Our target was a peptidase M15A C-terminal domain-containing protein, with this sequence: MKLTTNFSKEEFDSHDGAQMSNDILGNIKMVAQNLQVLRDYFGKPIKVNSGYRSPEHNAKVGGSPSSQHKLGKAADIVVSGETPERVLETIEQLIDTGQMQQGGLGLYDTFVHYDIRGTKARWDYSKNK

We started from a minibinder of 63 residues: MKKSDALRLFKKYIEIVGDEAVNEMTIEMYFHDIMEGRDYSEEEGREFLKLFKEEWEKWKASR

Computed backbone of the complex, before any changes:
């Protein structure tokens, strides 16, 4: 199911194969729309390594009860040929100009976490910190 | 949150997903999944992530 030009629902599916409710799908569509802006900016493929996480799978693995992934509001991403630091900086710029929705933005050595929680949250767990 | 609590949650996660799934990227993803929104400082979070990586290195060395 295509959500945007470059993103399909299946890229955001919970890894346990759980179905998305209509509310979760609505949130995932918004996440995909935001990532499409980033995709258009870079002109490079974006891999979604984690999107929706079902409550059942999250509980099974001991994941945080507060996870934005449980709400379908988050994605952990890598942009082909770009560092996580460059990706994070670019998303910040796009948020600052109103082109992407405000939310949580986390930097790791291997990926960037982005979510659409609506309030600014920032963290940096990269080795440069 | 205490380091022992964080480590216990990490070990539980790995037990469910399987050792073969663990790598440089997935350690960070699992850390995020476990720790998101919990009550700890960013500095404490860095220490927990370092602990996860150290425990994984010990495990690899023991094989």
């Amino acid at each position: 199911m295509k959500l945007t030009t470059n993103f399909s629902k299946e890229e955001f599916d919970s890894h346990d194969g759980a179905q998305m409710s209509n509310d979760i799908l609505g949130n995932i569509k918004m996440v995909a729309q935001n990532l499409q802006v980033l995709r258009d900016y870079f002109g490079k493929p974006i891999k979604v390594n984690s999107g929706y996480r079902s409550p059942e799978h999250n509980a099974k693995v001991g994941g945080s009860p507060s996870s934005q992934h449980k709400l379908g509001k988050a994605a952990d991403i890598v942009v082909s040929g770009e560092t996580p630091e460059r990706v994070l900086e670019t998303i910040e710029q796009l948020i600052d100009t109103g082109q992407m929705q405000q939310g949580g933005l986390g930097l790791y050595d291997t990926f960037v976490h982005y979510d659409i929680r609506g309030t600014k949250a920032r963290w940096d767990y990269s080795k440069n910190k | 949150m205490k380091k022992s609590d964080a480590l216990r949650l990490f070990k539980k996660y790995i037990e469910i997903v399987g050792d073969e799934a663990v790598n440089e990227m997935t350690i960070e993803m699992y850390f995020h999944d476990i720790m998101e929104g919990r009550d700890y400082s960013e500095e404490e979070g860095r220490e927990f992530l370092k602990l996860f990586k150290e425990e994984w290195e010990k495990w690899k060395a023991s094989r």

All the structures and effects that follow came from computational prediction rather than measurement, and real binding may differ.

The site brought together the target's aromatic Y108, F111, W123 and Y125, its polar R53, D76 and H113, and its loop from G62 to S67. The binder's second helix lay across this surface, presenting E28, M29, H32 and D33, with E36 in the loop just beyond. Its first helix rested on target K60 and V61, and its third reached the stretch around target Y125. Each candidate was built from, and compared with, the working design, meaning the best one so far.

The first candidate, E28D/R38P/E42Y, was predicted to be damaging. It could not be placed reliably on the target, so only the old contacts offered clues. Binder E28 had hydrogen-bonded to the backbone of target D109 and T110, which a shorter aspartate might not reach. But the proline could also have distorted the binder's loop, and tyrosine replaced a glutamate bonded to the backbone of target D124.

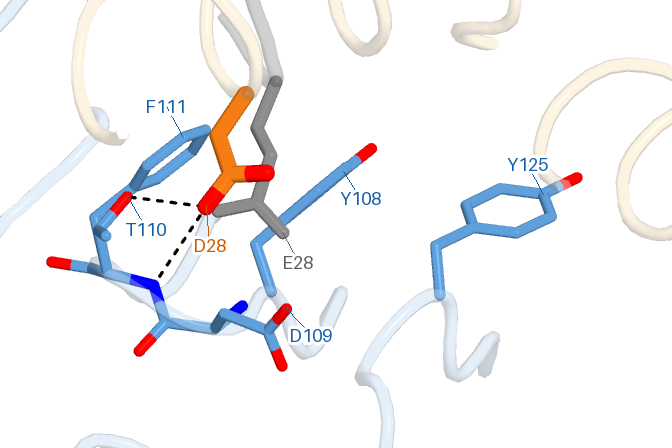
Binder E28D near target Y108, D109, T110 and F111, with the old side chain in gray, the new one in orange and target residues in blue. Dashes in these pictures mark polar contacts in a single prediction; the discussion ignores those that don't recur across predictions.

I34F, on its own, was predicted to be advantageous, and it entered the working design. In the second helix, isoleucine had only grazed the target loop, whereas phenylalanine lay against target G62. Glycine leaves its backbone exposed, a plausible resting place for a flat ring. Binder Y30 also took over from Y13 on target V61 and hydrogen-bonded to its backbone, although binder D33 lost its backbone bond to target S64.

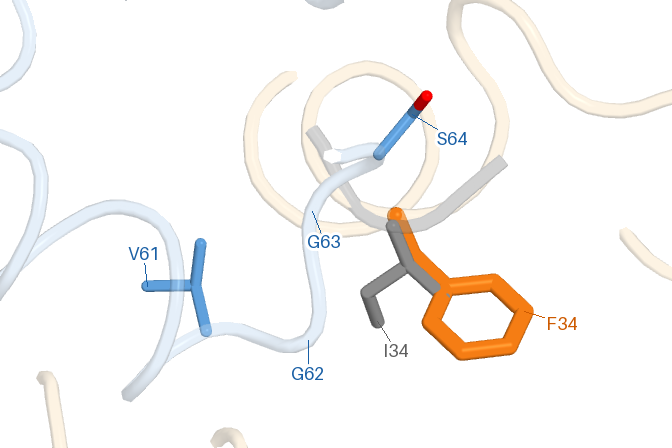
Binder I34F beside target V61, G62, G63 and S64.

Next came Y30F/G45I, predicted to be damaging. Without its hydroxyl, binder residue 30 lost the hydrogen bond to target V61 and most of its packing there. In the third helix, the new isoleucine reached target Y125, but binder F31 came away from both Y125 and target Y108. Either the missing bond or crowding could have been responsible.

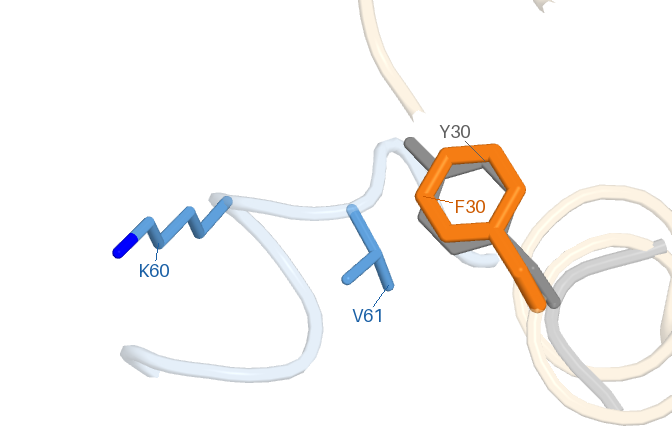
Binder Y30F with target K60 and V61.

The prediction for I16A/F34P was severely damaging, and no dependable arrangement of the complex emerged. Alanine cut back a first-helix side chain that had covered target K60 and V61. Proline removed the ring on target G62 and, lacking a backbone amide hydrogen, may have disrupted the second helix.

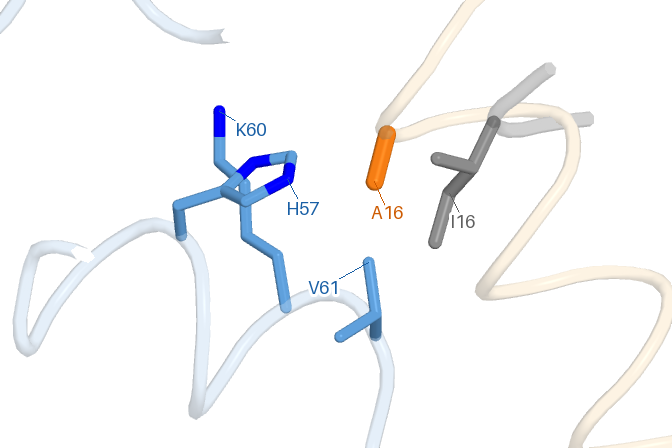
Binder I16A facing target H57, K60 and V61.

E24S/M29L was predicted to be advantageous, and both second-helix mutations were carried forward. Leucine kept methionine's contacts with target N49 and F111 and added D76, suggesting that a branched side chain fitted this spot more closely. Serine gave up a salt bridge to target K127 and most of the contact with T110, but also removed a negative charge near target D109. The two contributions could not be separated here.

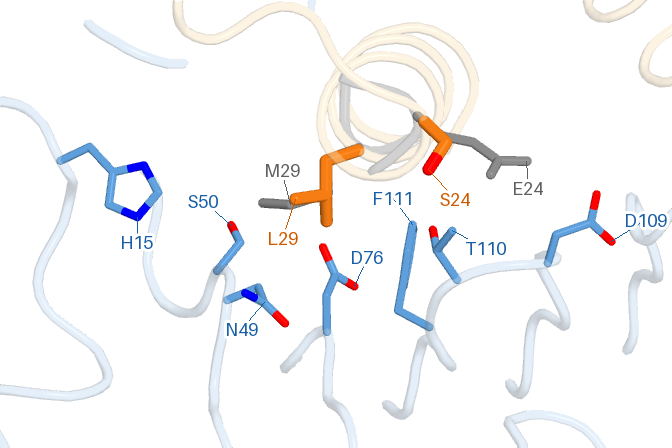
Binder M29L and E24S among target N49, D76, D109, T110 and F111.

With H32N/R38K, the predicted effect was damaging. Asparagine preserved histidine's hydrogen bonds to target D76, Y108 and H113 but dropped the one to H69. In the binder's loop, lysine still bonded to the backbone of target G62 but no longer leaned on S64. Binder G37 and R46 lost polar contacts too, so the cost may have been spread out.

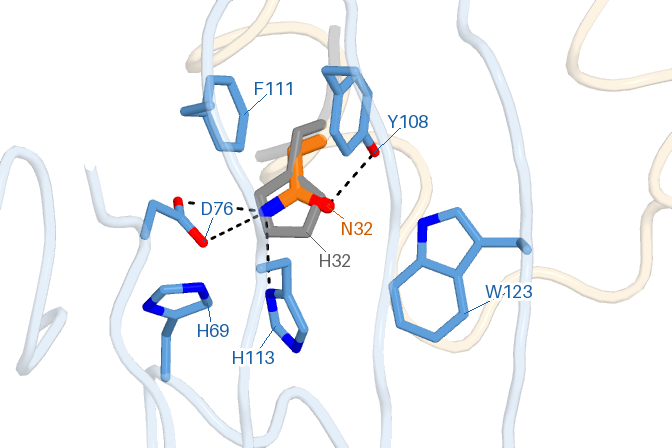
Binder H32N surrounded by target H69, D76, Y108 and H113.

The reversal F34I was predicted to be damaging, so phenylalanine stayed. Isoleucine again only skimmed target G62, and binder Y30 let go of target V61. Binder D33 and E36 gained backbone hydrogen bonds to target S64, but in this sequence those apparently did not make up the difference.

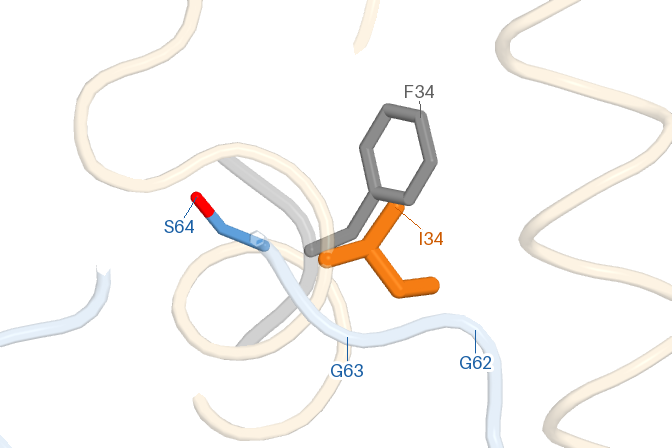
Binder F34I next to target G62, G63 and S64.

Two charge reversals, E36K/E42K, were predicted to be highly damaging and left the binder without a trustworthy position. Binder E36 had formed a salt bridge with target R53, and binder E42 another with target K129. Lysines would have faced those positive partners with positive charges, making repulsion a reasonable explanation, though neither mutation was tested alone.

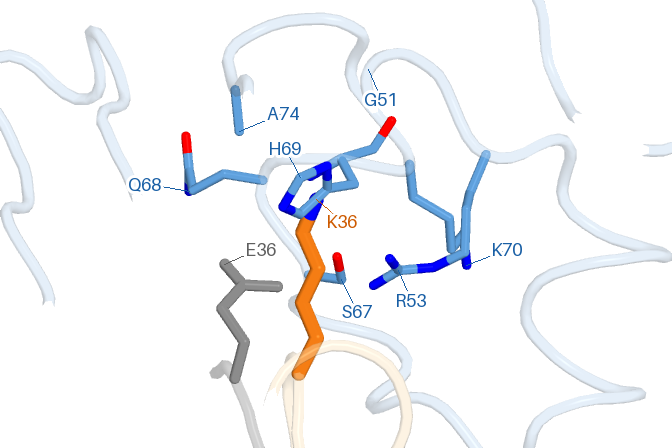
Binder E36K, laid onto the earlier design's pose, near target R53, S67 and Q68.

F34Y/E42L was predicted to be tolerated, with essentially no change, and was not adopted. Tyrosine sat on target G62 as phenylalanine had. Leucine exchanged glutamate's contacts with target W123, D124 and K129 for packing against Y125, while binder R46 lost polar contacts nearby. The new hydrophobic contact may have offset those losses.

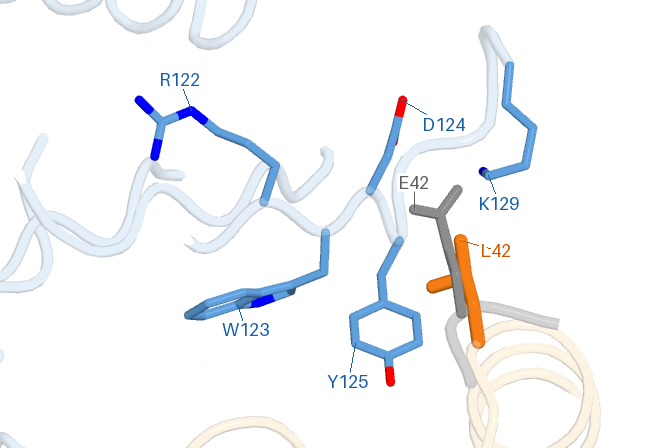
Binder E42L alongside target W123, D124, Y125 and K129.

H32N/Y40I came out as advantageous in the prediction and became the working design. Asparagine again held target D76, Y108 and H113 while releasing H69, and binder E36 gained contact with target W123. Binder position 40, in the loop, made no lasting target contact with either side chain, so the contacts did not readily explain the gain. H32N had now appeared in both a loss and a win, which pointed to the importance of the accompanying mutation.

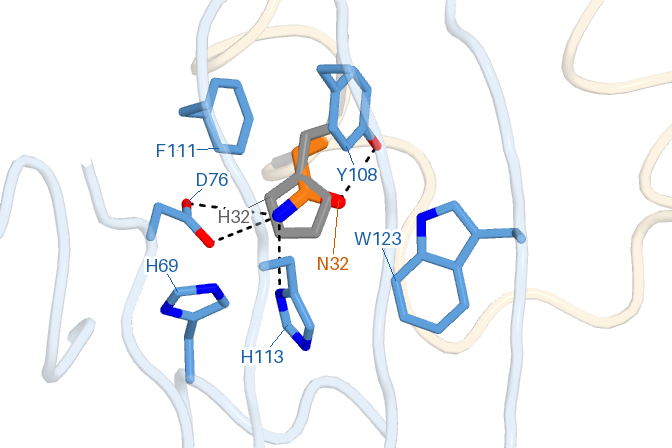
Binder H32N with target H69, D76, Y108, H113 and W123.

The single mutation N32W was predicted to be very damaging, and the complex could no longer be modelled with confidence. Asparagine had been hydrogen-bonded among target D76, Y108 and H113. Tryptophan was probably too bulky for that polar pocket and unable to reproduce its bonding pattern.

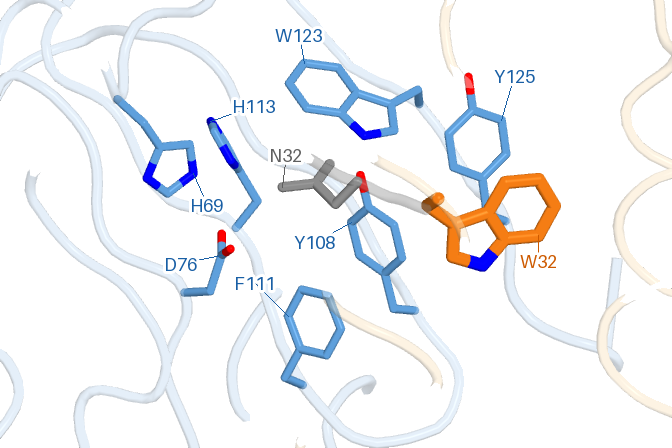
Binder N32W amid target D76, Y108, F111 and H113.

For N32H/R38K, the predicted result was neutral: the pair was tolerated, and the working design stood. Histidine recovered the bond to target H69, and lysine kept arginine's bond to the backbone of target G62. Binder E36 switched its salt bridge from target R117 to R53. The pocket seemed able to accommodate either histidine or asparagine.

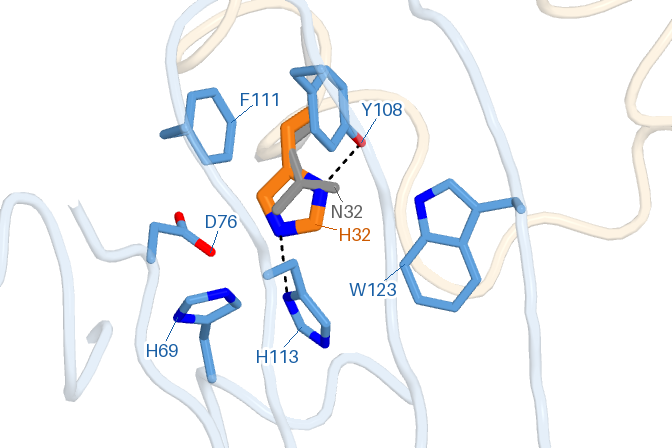
Binder N32H near target H69, D76, Y108 and H113.

Y30F/G45A was predicted to be strongly damaging. Phenylalanine stayed against target V61 but could not hydrogen-bond to its backbone, and alanine added contact with target Y125. Meanwhile, binder I16, E28 and F34 lost packing on target V61, T110 and G62, respectively. Small mutations may thus have shifted the binder as a whole, but positions 30 and 45 had again changed together, so neither could take the blame alone.

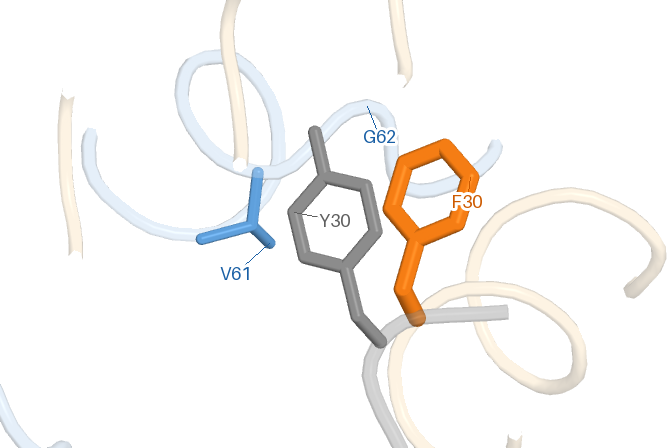
Binder Y30F beside target V61 and G62.

The candidate S24E/F34I/S41T was predicted to be advantageous, and all three mutations were kept. Glutamate restored packing on target T110, while threonine, like serine before it, only brushed target Y125. Isoleucine gave up the ring's contact with target G62, and binder Y30 left target V61. This time, however, the backbone of binder I34 joined those of D33 and E36 in bonding to target S64. Since F34I alone had been damaging earlier, its effect probably depended on the surrounding sequence.

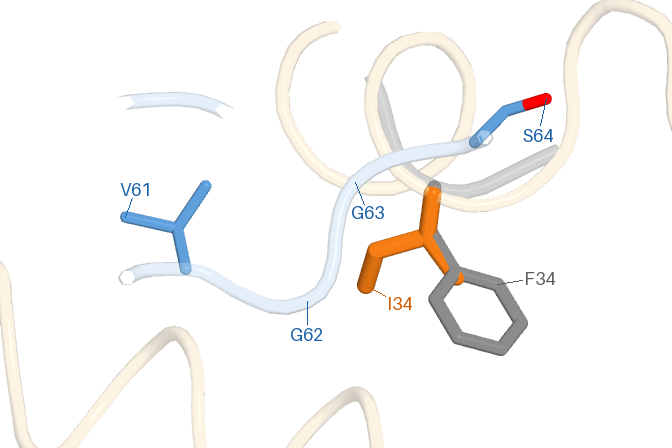
Binder F34I along target V61, G62, G63 and S64.

R38K was then tried by itself and was predicted to be severely damaging. Arginine had bonded to the backbone of target G62 and rested on S64, whereas lysine made only a glancing contact with target P65. The bond from binder I34 to target S64 also disappeared. Arginine's broad, flat head group may have braced this particular loop arrangement; in the candidate that tolerated lysine, the G62 bond had survived.

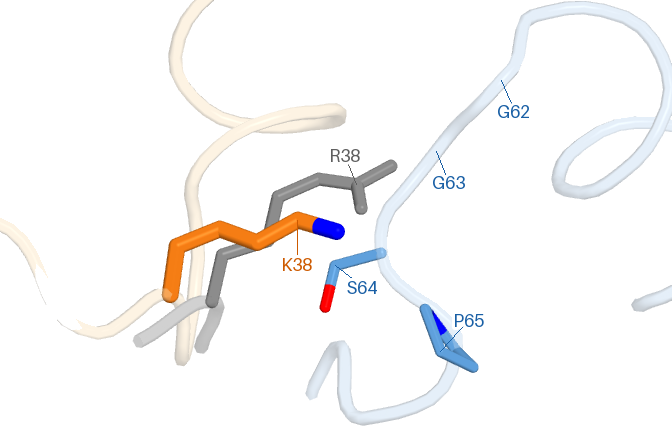
Binder R38K with target G62, G63, S64 and P65.

Going back to methionine with L29M was also predicted to be highly damaging. Contacts with target N49 and F111 remained, but the one with D76 vanished, as did the hydrogen bonds from binder N32 to target D76 and from binder I34 to target S64. This isolated the value of leucine, whose compact branching perhaps helped seat the neighboring polar groups.

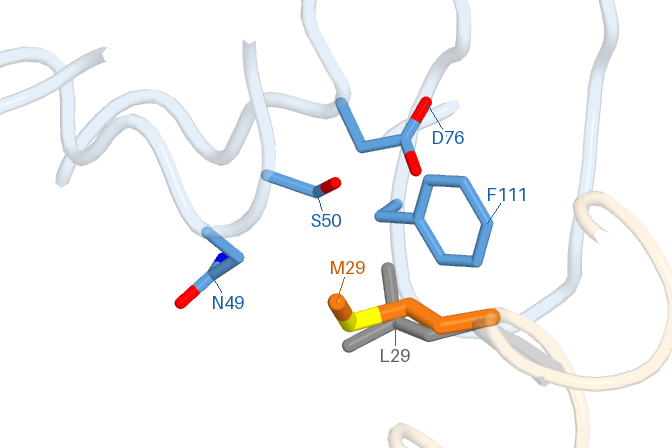
Binder L29M against target N49, S50, D76 and F111.

A large damaging effect was predicted for E36F/R46Q. Glutamine retained the contacts of binder R46, which cast suspicion on position 36 without proving it. There, phenylalanine still found surfaces to rest on, but lost glutamate's hydrogen bonds to target S67 and the Q68 backbone, along with its salt bridge to target R117. Packing seemed a poor substitute for those polar interactions.

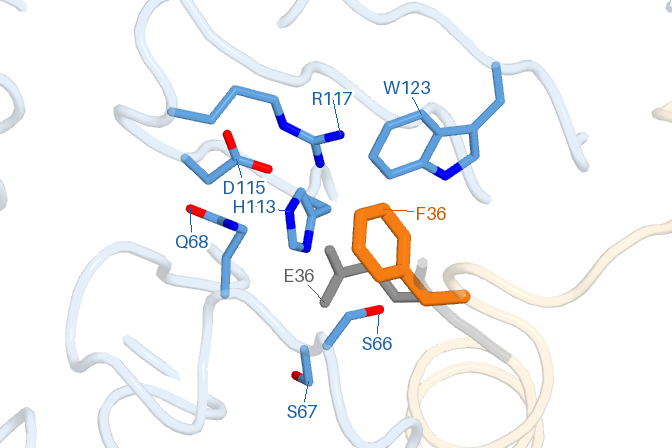
Binder E36F among target S67, Q68, R117 and W123.

E24Y/E36D was predicted to be strongly damaging as well. Tyrosine scarcely met target T110, where glutamate had packed. Aspartate kept the hydrogen bonds and salt bridge of binder E36 but, being one carbon shorter, lost its packing against target Q68, H113 and W123. Binder I34 also lost its bond to target S64. Length may therefore have mattered along with charge, though the tyrosine could have shared the cost.

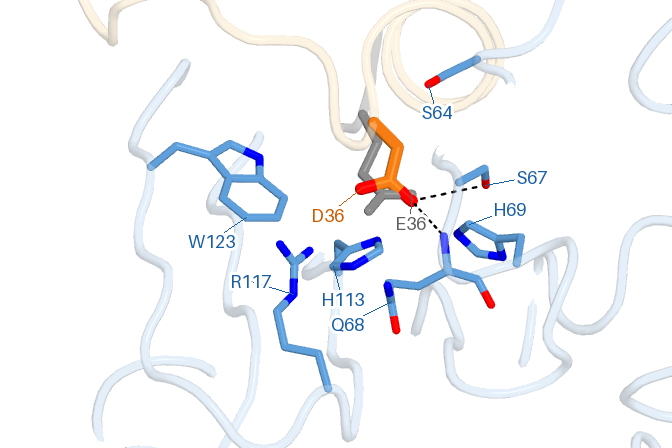
Binder E36D near target S67, Q68, H113, R117 and W123.

K12D/I40L/G45W was predicted to be very damaging, with no reliable placement of the binder. All three original residues had been marginal to the interface, binder K12 near target K60, and binder I40 and G45 near target Y125. Their contacts explained little, although a tryptophan in the space of a glycine could well have caused a clash.

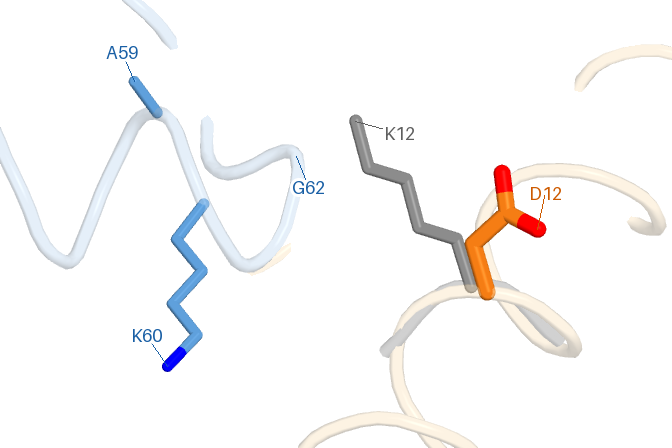
Binder K12D, laid onto the earlier design's pose, beside target A59, K60 and G62.

The best design overall was therefore the one reached with S24E/F34I/S41T: MKKSDALRLFKKYIEIVGDEAVNEMTIELYFNDIMEGRDITEEEGREFLKLFKEEWEKWKASR

Because positions 24 and 34 had returned to their original residues, it differed from the start by M29L/H32N/Y40I/S41T. It was predicted to be far better than the starting design, with a confidently modelled interface.

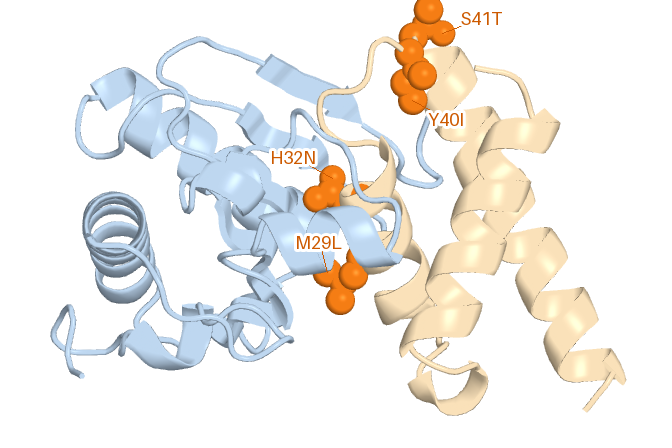
The whole final complex, with the target in pale blue, the binder in pale orange and the side chains that differ from the start as orange spheres.

So what did this target want from a binder? At the center, the predictions favored a helix with leucine at 29, fitted against target N49, D76 and F111, and a modestly sized hydrogen-bonding residue at 32, asparagine or histidine, facing target D76, Y108 and H113. Around them, binder E28 bonded to the backbone of target D109 and T110, binder F31 lay against target Y108 and Y125, and binder D33 paired with target R53, though none of these three was tested alone.

In the binder's loop, the predictions favored glutamate at 36, with the charge to pair with target R117 and the length to reach H113 and W123, and arginine at 38, holding the backbone of target G62. Binder position 34 depended on context, taking either an aromatic ring on target G62 or, in the best design, isoleucine with its backbone bonded to target S64. On the flanks, binder Y13 and I16 covered target V61, while binder E42 and R46 held target D124 and Y125.

The clearest things to avoid were tryptophan at 32, methionine at 29 and, in the final loop arrangement, lysine at 38. Candidates that put proline at 34 or 38, removed the hydroxyl of Y30, enlarged G45 or replaced E36 were also predicted to fare worse, although each of those mutations always came in the company of another.